User: What surface does this nanobody cover on its target, the UPF0250 protein KA049_00085 from Betaproteobacteria?

Target: MTTPNNPPSALEELMEFPCDFNLKVMGYNQPELVSEVCAIIAANCSDFDPEGNVTTRASSSAKYVALTVMMRAESKAQLDVIYQALHNHPLVKITL

Starting nanobody: QVQLQESGGGLVQAGGSLRLSCAAAGRSVSDFNMGWFRQAPGKEREFVGTMFNDDDLPYYADSVKGRFIISRDNAKNTVYLQMNSLKPEDTAVYYCAARGGDGGYASSFDYWGQGTQVTVSS

Expert: It covers a face of strands, with neighboring loops and the end of a helix. All structures and binding effects here come from prediction, not laboratory experiments. Numbering runs sequentially along each chain, without an antibody scheme.

User: Each candidate alters the best design so far. What comes of swapping leucine 57 to aspartate and glycine 103 to serine?

Expert: The pair is predicted to stabilize the complex greatly and is kept. In CDR2, Leu57 only rests against target Ser61, whereas Asp57 hydrogen-bonds to target Ser59 and Ser61, plausibly suiting this polar loop. CDR3 position 103 retains its backbone bond to target His87. Neither swap is isolated.

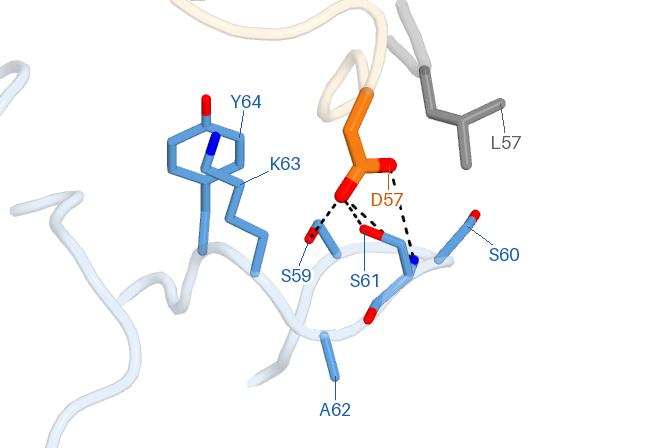
Leucine 57 to aspartate beside target Ser59 and Ser61, with the old side chain gray, the new orange and target residues blue. The close-ups each come from a single predicted structure, whose polar contacts are dashed; the text counts only contacts that most of the models share.

User: Tyrosine 59 to aspartate, with tyrosine 105 to tryptophan?

Expert: This is predicted to destabilize the complex greatly and is dropped. Tyr59 lies across target Met26, Arg57, Ala58, Ser59 and Ala66. Aspartate forms a salt bridge with Arg57 but covers much less. In CDR3, Trp105 loses tyrosine's contact with target Asp80.

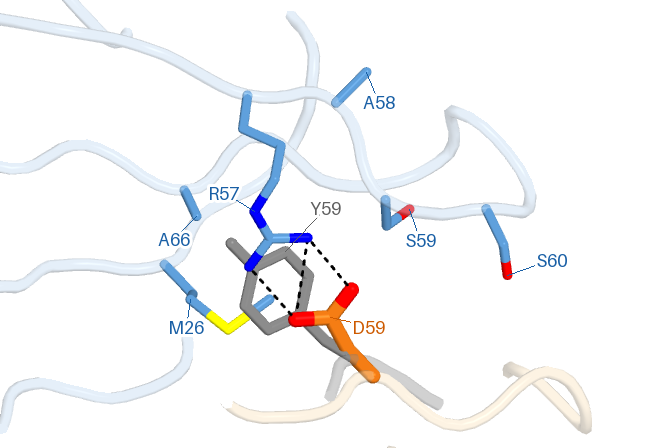
Tyrosine 59 to aspartate near target Met26 and Arg57.

User: Glycine 100 to proline, with serine 103 to glycine?

Expert: These are predicted to destabilize it severely and are discarded. Both CDR3 positions lose touch with target His87, and the nanobody shifts. Proline may restrict the loop's shape.

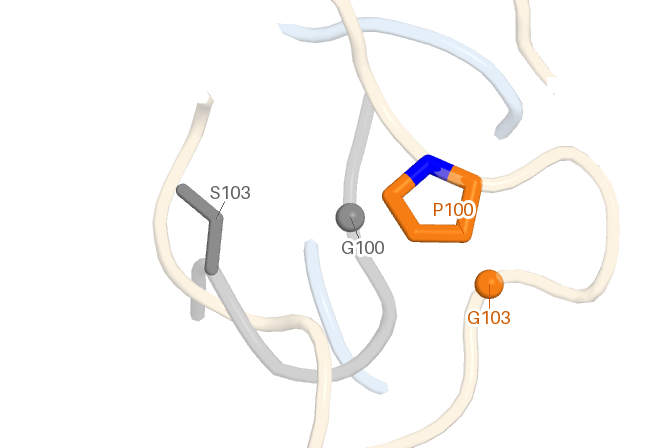
Glycine 100 to proline and serine 103 to glycine, old binder overlaid on the new pose.

User: Aspartate 57 to alanine, with alanine 106 to aspartate?

Expert: The candidate is predicted to destabilize the complex sharply, so neither stays. Ala57 cannot make aspartate's side-chain bonds to the target serines. In CDR3, Asp106 only grazes target His87, and the pose moves.

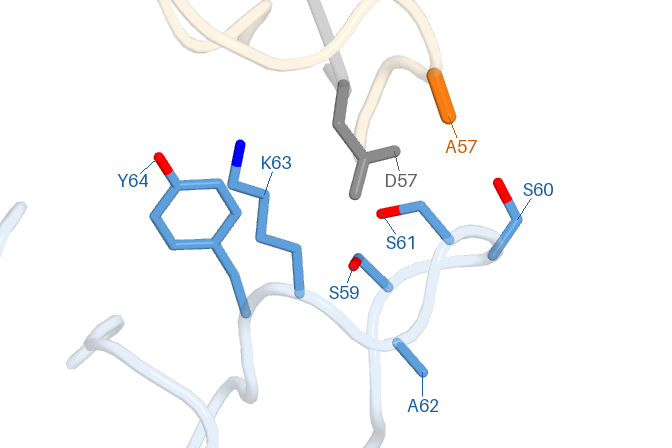
Aspartate 57 to alanine beside target Ser59 and Ser61.

User: Phenylalanine 52 to tyrosine, with serine 107 to tryptophan?

Expert: Together they are predicted to destabilize it greatly and are dropped. Tyr52 in CDR2 retains phenylalanine's target partners: Met26, Tyr64, Lys93 and Ile94. In CDR3, Ser107 brushes target Thr95, while tryptophan reaches Leu11, Glu12 and Tyr83, among others. The added contacts leave the loss unexplained.

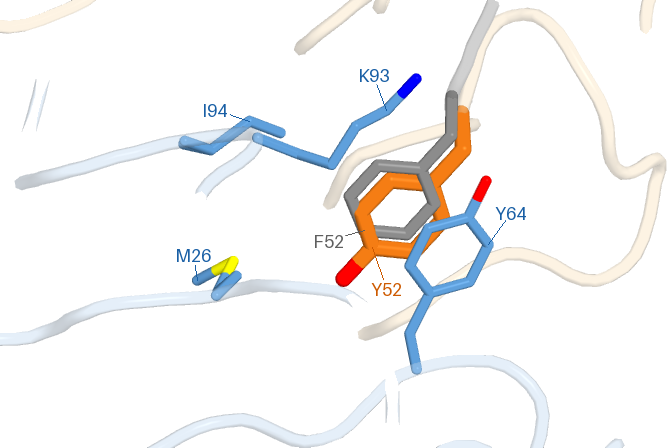
Phenylalanine 52 to tyrosine among target Met26, Tyr64, Lys93 and Ile94.

User: Alanine 106 to aspartate alone?

Expert: It is predicted to destabilize the complex greatly and is rejected. Alanine lightly touches target Ser9, Tyr83 and Leu96, while aspartate finds no lasting partner, suggesting that the charge fits poorly. The earlier loss therefore cannot be pinned on Ala57.

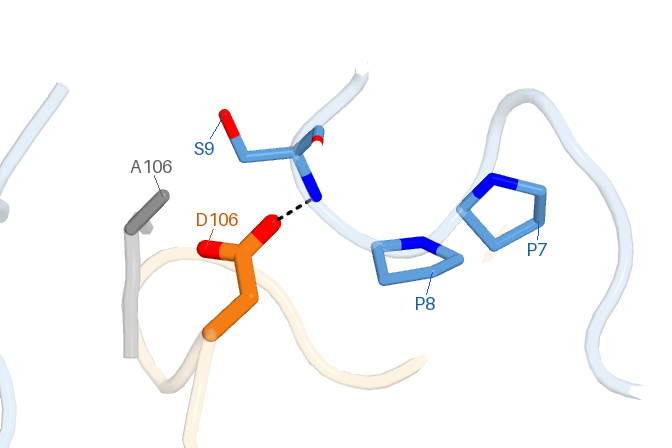
Alanine 106 to aspartate near target Pro7, Pro8 and Ser9.

User: Proline 58 to threonine, with serine 107 to lysine?

Expert: These are predicted to stabilize the complex, and both carry forward. In a shifted pose, Thr58 bonds to target Ser60 through side chain and backbone, offering an amide hydrogen that proline lacks. Lys107 goes beyond serine's faint contact, bonding to the backbone of target His87, His89, Val92 and Thr95. Its positive tip probably suits the carbonyls at the helix end.

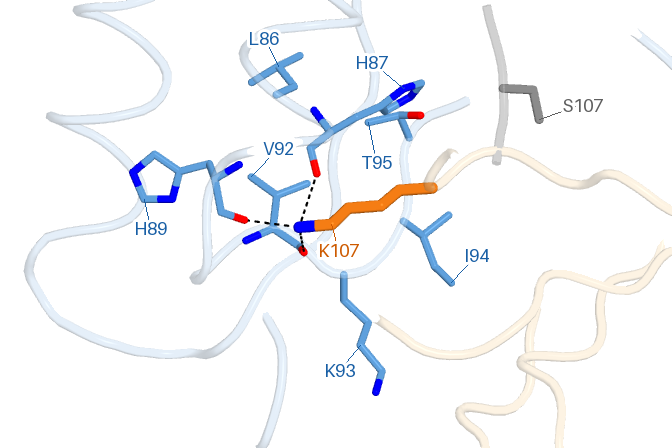
Serine 107 to lysine near target His87, His89 and Val92.

User: Phenylalanine 52 to isoleucine, with aspartate 55 to tyrosine?

Expert: The pair is predicted to destabilize it heavily and is dropped. Ile52 no longer reaches target Lys93 or Ile94. In CDR2, Tyr55 bonds to target Lys63 but loses aspartate's hold on Tyr64.

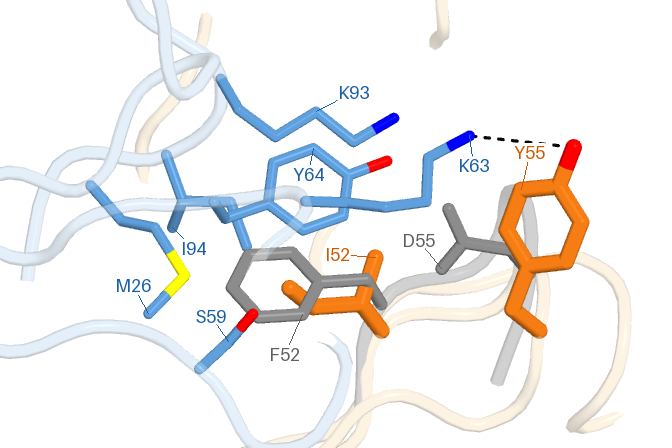
Phenylalanine 52 to isoleucine and aspartate 55 to tyrosine near target Lys63, Tyr64 and Ile94.

User: Asparagine 53 to aspartate, with tyrosine 111 to isoleucine?

Expert: This is predicted to stabilize the complex and becomes the best design so far. At CDR2 position 53, a hydrogen bond to target Lys93 becomes a salt bridge. Position 111 in CDR3 has no lasting target contact either way, so charge pairing is the likelier, though unisolated, cause.

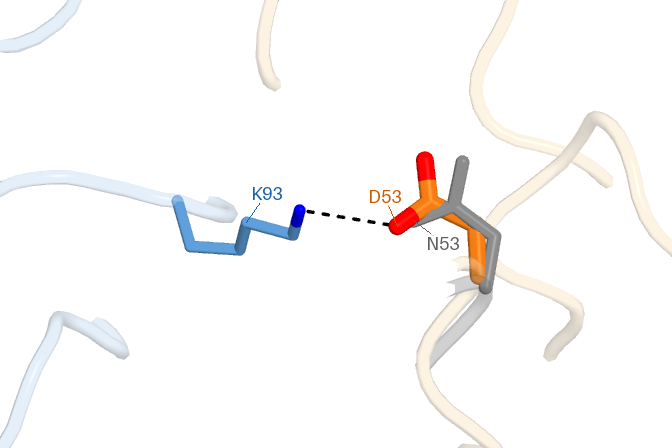
Asparagine 53 to aspartate beside target Lys93.

User: Threonine 58 to glutamate, with tyrosine 59 to phenylalanine?

Expert: They are predicted to destabilize it and are set aside. Both remove a hydroxyl: Glu58 holds target Ser60 only through backbone, and Phe59 loses the hydrogen bond to target Arg57 and contact with Ser59.

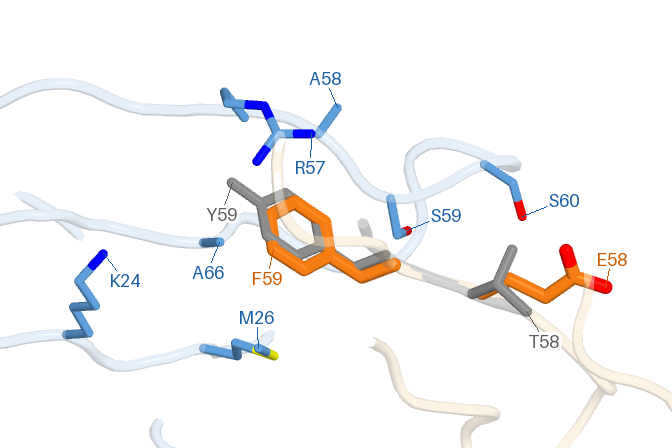
Threonine 58 to glutamate and tyrosine 59 to phenylalanine near target Arg57 and Ser60.

User: Phenylalanine 52 to asparagine, with tyrosine 59 to tryptophan?

Expert: This is predicted to destabilize the complex greatly and is discarded. No reliable arrangement emerges, so the new contacts are unknown. Both original rings lie against target Met26, and changing them together may disrupt that patch.

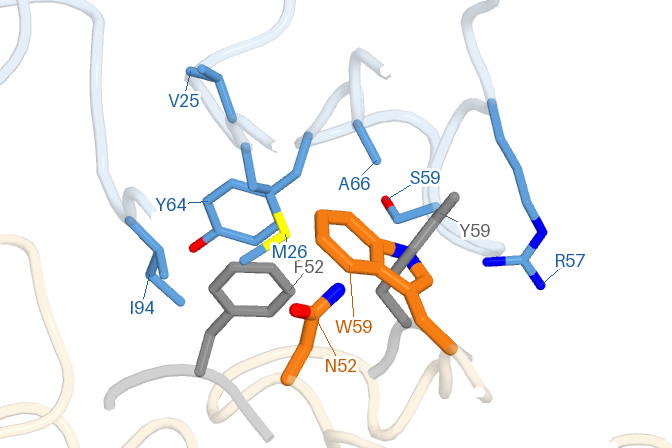
Phenylalanine 52 to asparagine and tyrosine 59 to tryptophan near target Met26, in an uncertain pose.

User: Aspartate 57 to serine, with lysine 107 to phenylalanine?

Expert: These are predicted to destabilize it sharply, and neither is kept. Ser57 still bonds to target Ser59 and Ser61 but loses aspartate's bonds to the loop backbone. Phe107 trades lysine's network for contact with target Leu11 as the pose shifts.

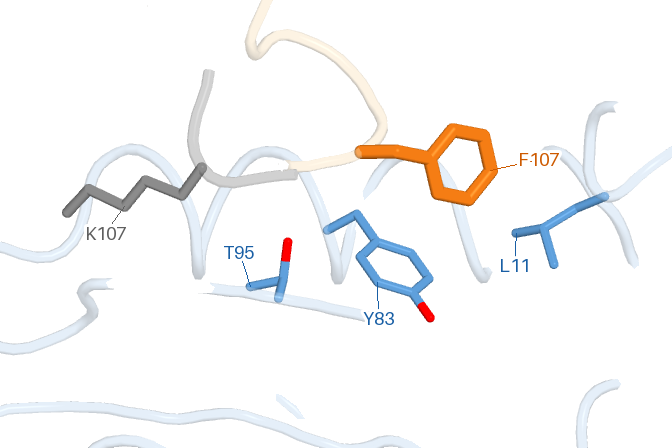
Lysine 107 to phenylalanine near target Leu11, Tyr83 and Thr95.

User: Arginine 99 to alanine?

Expert: That swap is predicted to stabilize the complex and is kept. By now, Arg99 in CDR3 merely skims target Lys93 and Ile94. Alanine makes no lasting contact, but binder Thr50 settles against Ile94. Removing a bulky positive group near Lys93 may ease crowding or repulsion.

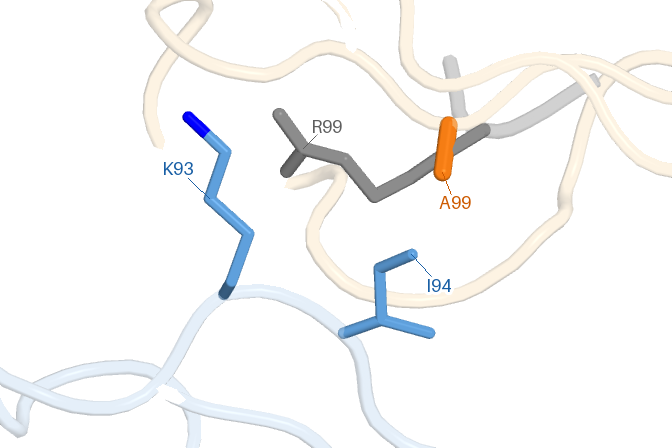
Arginine 99 to alanine near target Lys93 and Ile94.

User: Phenylalanine 52 to proline, with phenylalanine 109 to asparagine?

Expert: The pair is predicted to destabilize it severely and is dropped. Pro52 loses target Lys93, and Asn109 in CDR3 gives up Ile94 and Leu96. The pose shifts, and framework Phe37 and Phe47 also lose hydrophobic contacts.

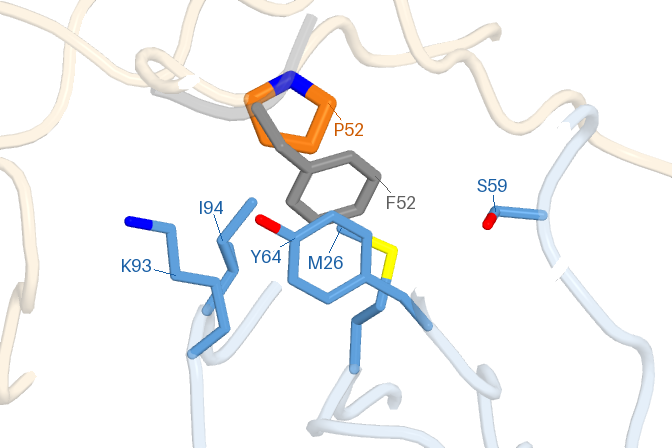
Phenylalanine 52 to proline near target Met26, Tyr64 and Ile94.

User: Aspartate 57 to tyrosine?

Expert: Alone, it is predicted to destabilize the complex greatly and is rejected. Tyrosine still bonds to target Ser59, but not to Ser61 or the backbone of Ser60 and Lys63. The loop seems to prefer a compact carboxylate.

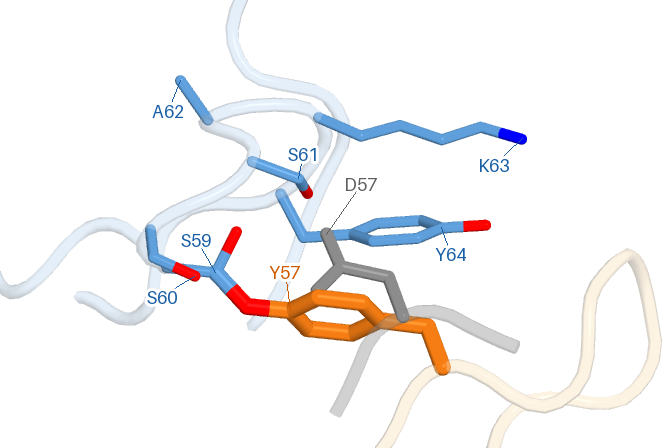
Aspartate 57 to tyrosine along target Ser59 to Tyr64.

User: Aspartate 54 to leucine, with threonine 58 to valine?

Expert: Predicted stability is about unchanged, so neither is adopted. In CDR2, Leu54 exchanges salt bridges with target Lys63 and Lys93 for contact with Tyr28, which may compensate. Val58 retains the backbone bonds to target Ser60, suggesting that the hydroxyl is dispensable.

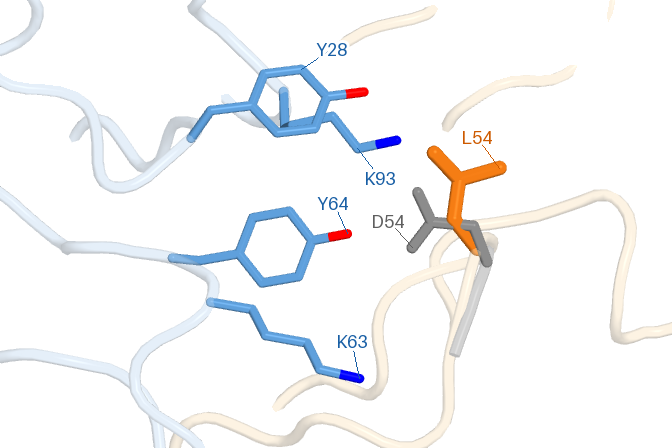
Aspartate 54 to leucine near target Tyr28, Lys63 and Lys93.

User: Phenylalanine 52 to glycine, with threonine 58 to serine?

Expert: This is predicted to destabilize the complex greatly and is dropped. Ser58 preserves threonine's bonds to target Ser60, while Gly52 abandons target Met26, Tyr64 and Ile94, making the missing ring the likelier cause.

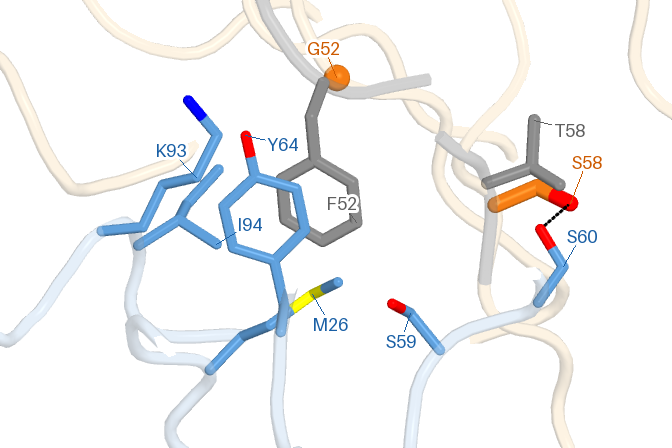
Phenylalanine 52 to glycine and threonine 58 to serine near target Met26, Ser60 and Ile94.

User: Asparagine 33 to threonine, with lysine 107 to arginine?

Expert: These are predicted to leave stability much the same and are not adopted. Thr33 in CDR1 retains target Ile94 but loses Lys93. Arg107 reproduces lysine's backbone bonds, so either positive side chain appears to fit.

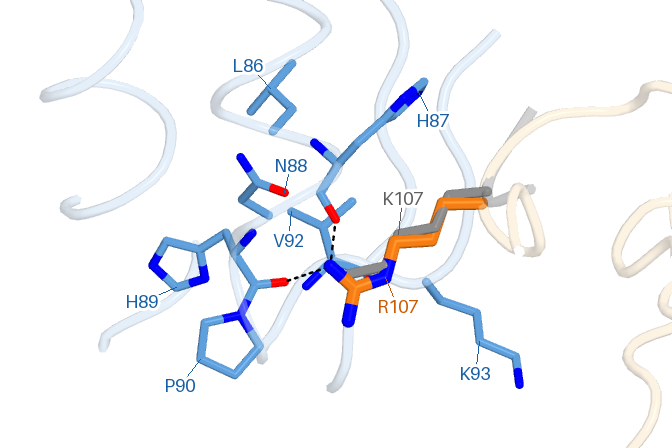
Lysine 107 to arginine near target His87, His89 and Val92.

User: Which design comes out best?

Expert: The candidate that adds Ala99 to the retained Asp53, Asp57, Thr58, Ser103, Lys107 and Ile111. It is predicted to stabilize the complex greatly relative to the start, with a confidently modelled interface.

Its sequence: QVQLQESGGGLVQAGGSLRLSCAAAGRSVSDFNMGWFRQAPGKEREFVGTMFDDDDDTYYADSVKGRFIISRDNAKNTVYLQMNSLKPEDTAVYYCAAAGGDSGYAKSFDIWGQGTQVTVSS

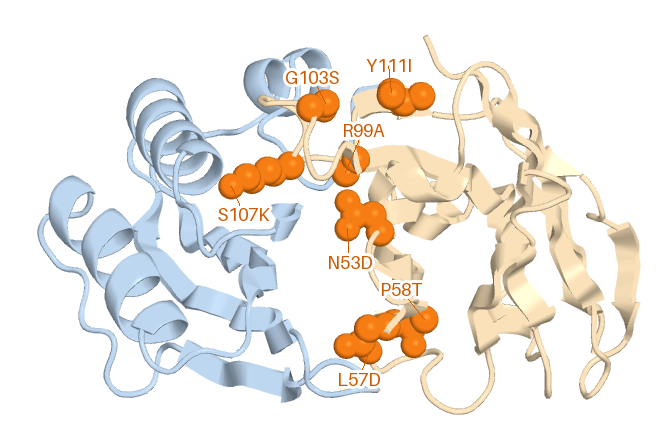
The whole complex, target pale blue and binder pale orange, with changed side chains as orange spheres.

User: What does this target want from a binder?

Expert: The predictions favor binder Phe52, Tyr59 and Phe109, with framework Phe37 and Phe47, over the target's hydrophobic Met26, Ile94 and Leu96, although those rings are never changed singly. They favor Asp57 and a backbone able to bond at position 58 along the target's serine loop, Asp53 facing target Lys93, and lysine or arginine at 107 by the helix end. At binder position 99, alanine is preferred to arginine. They disfavor tyrosine at 57 and aspartate at 106 and, less certainly, aromatics at 107 or replacements for Phe52 and Tyr59.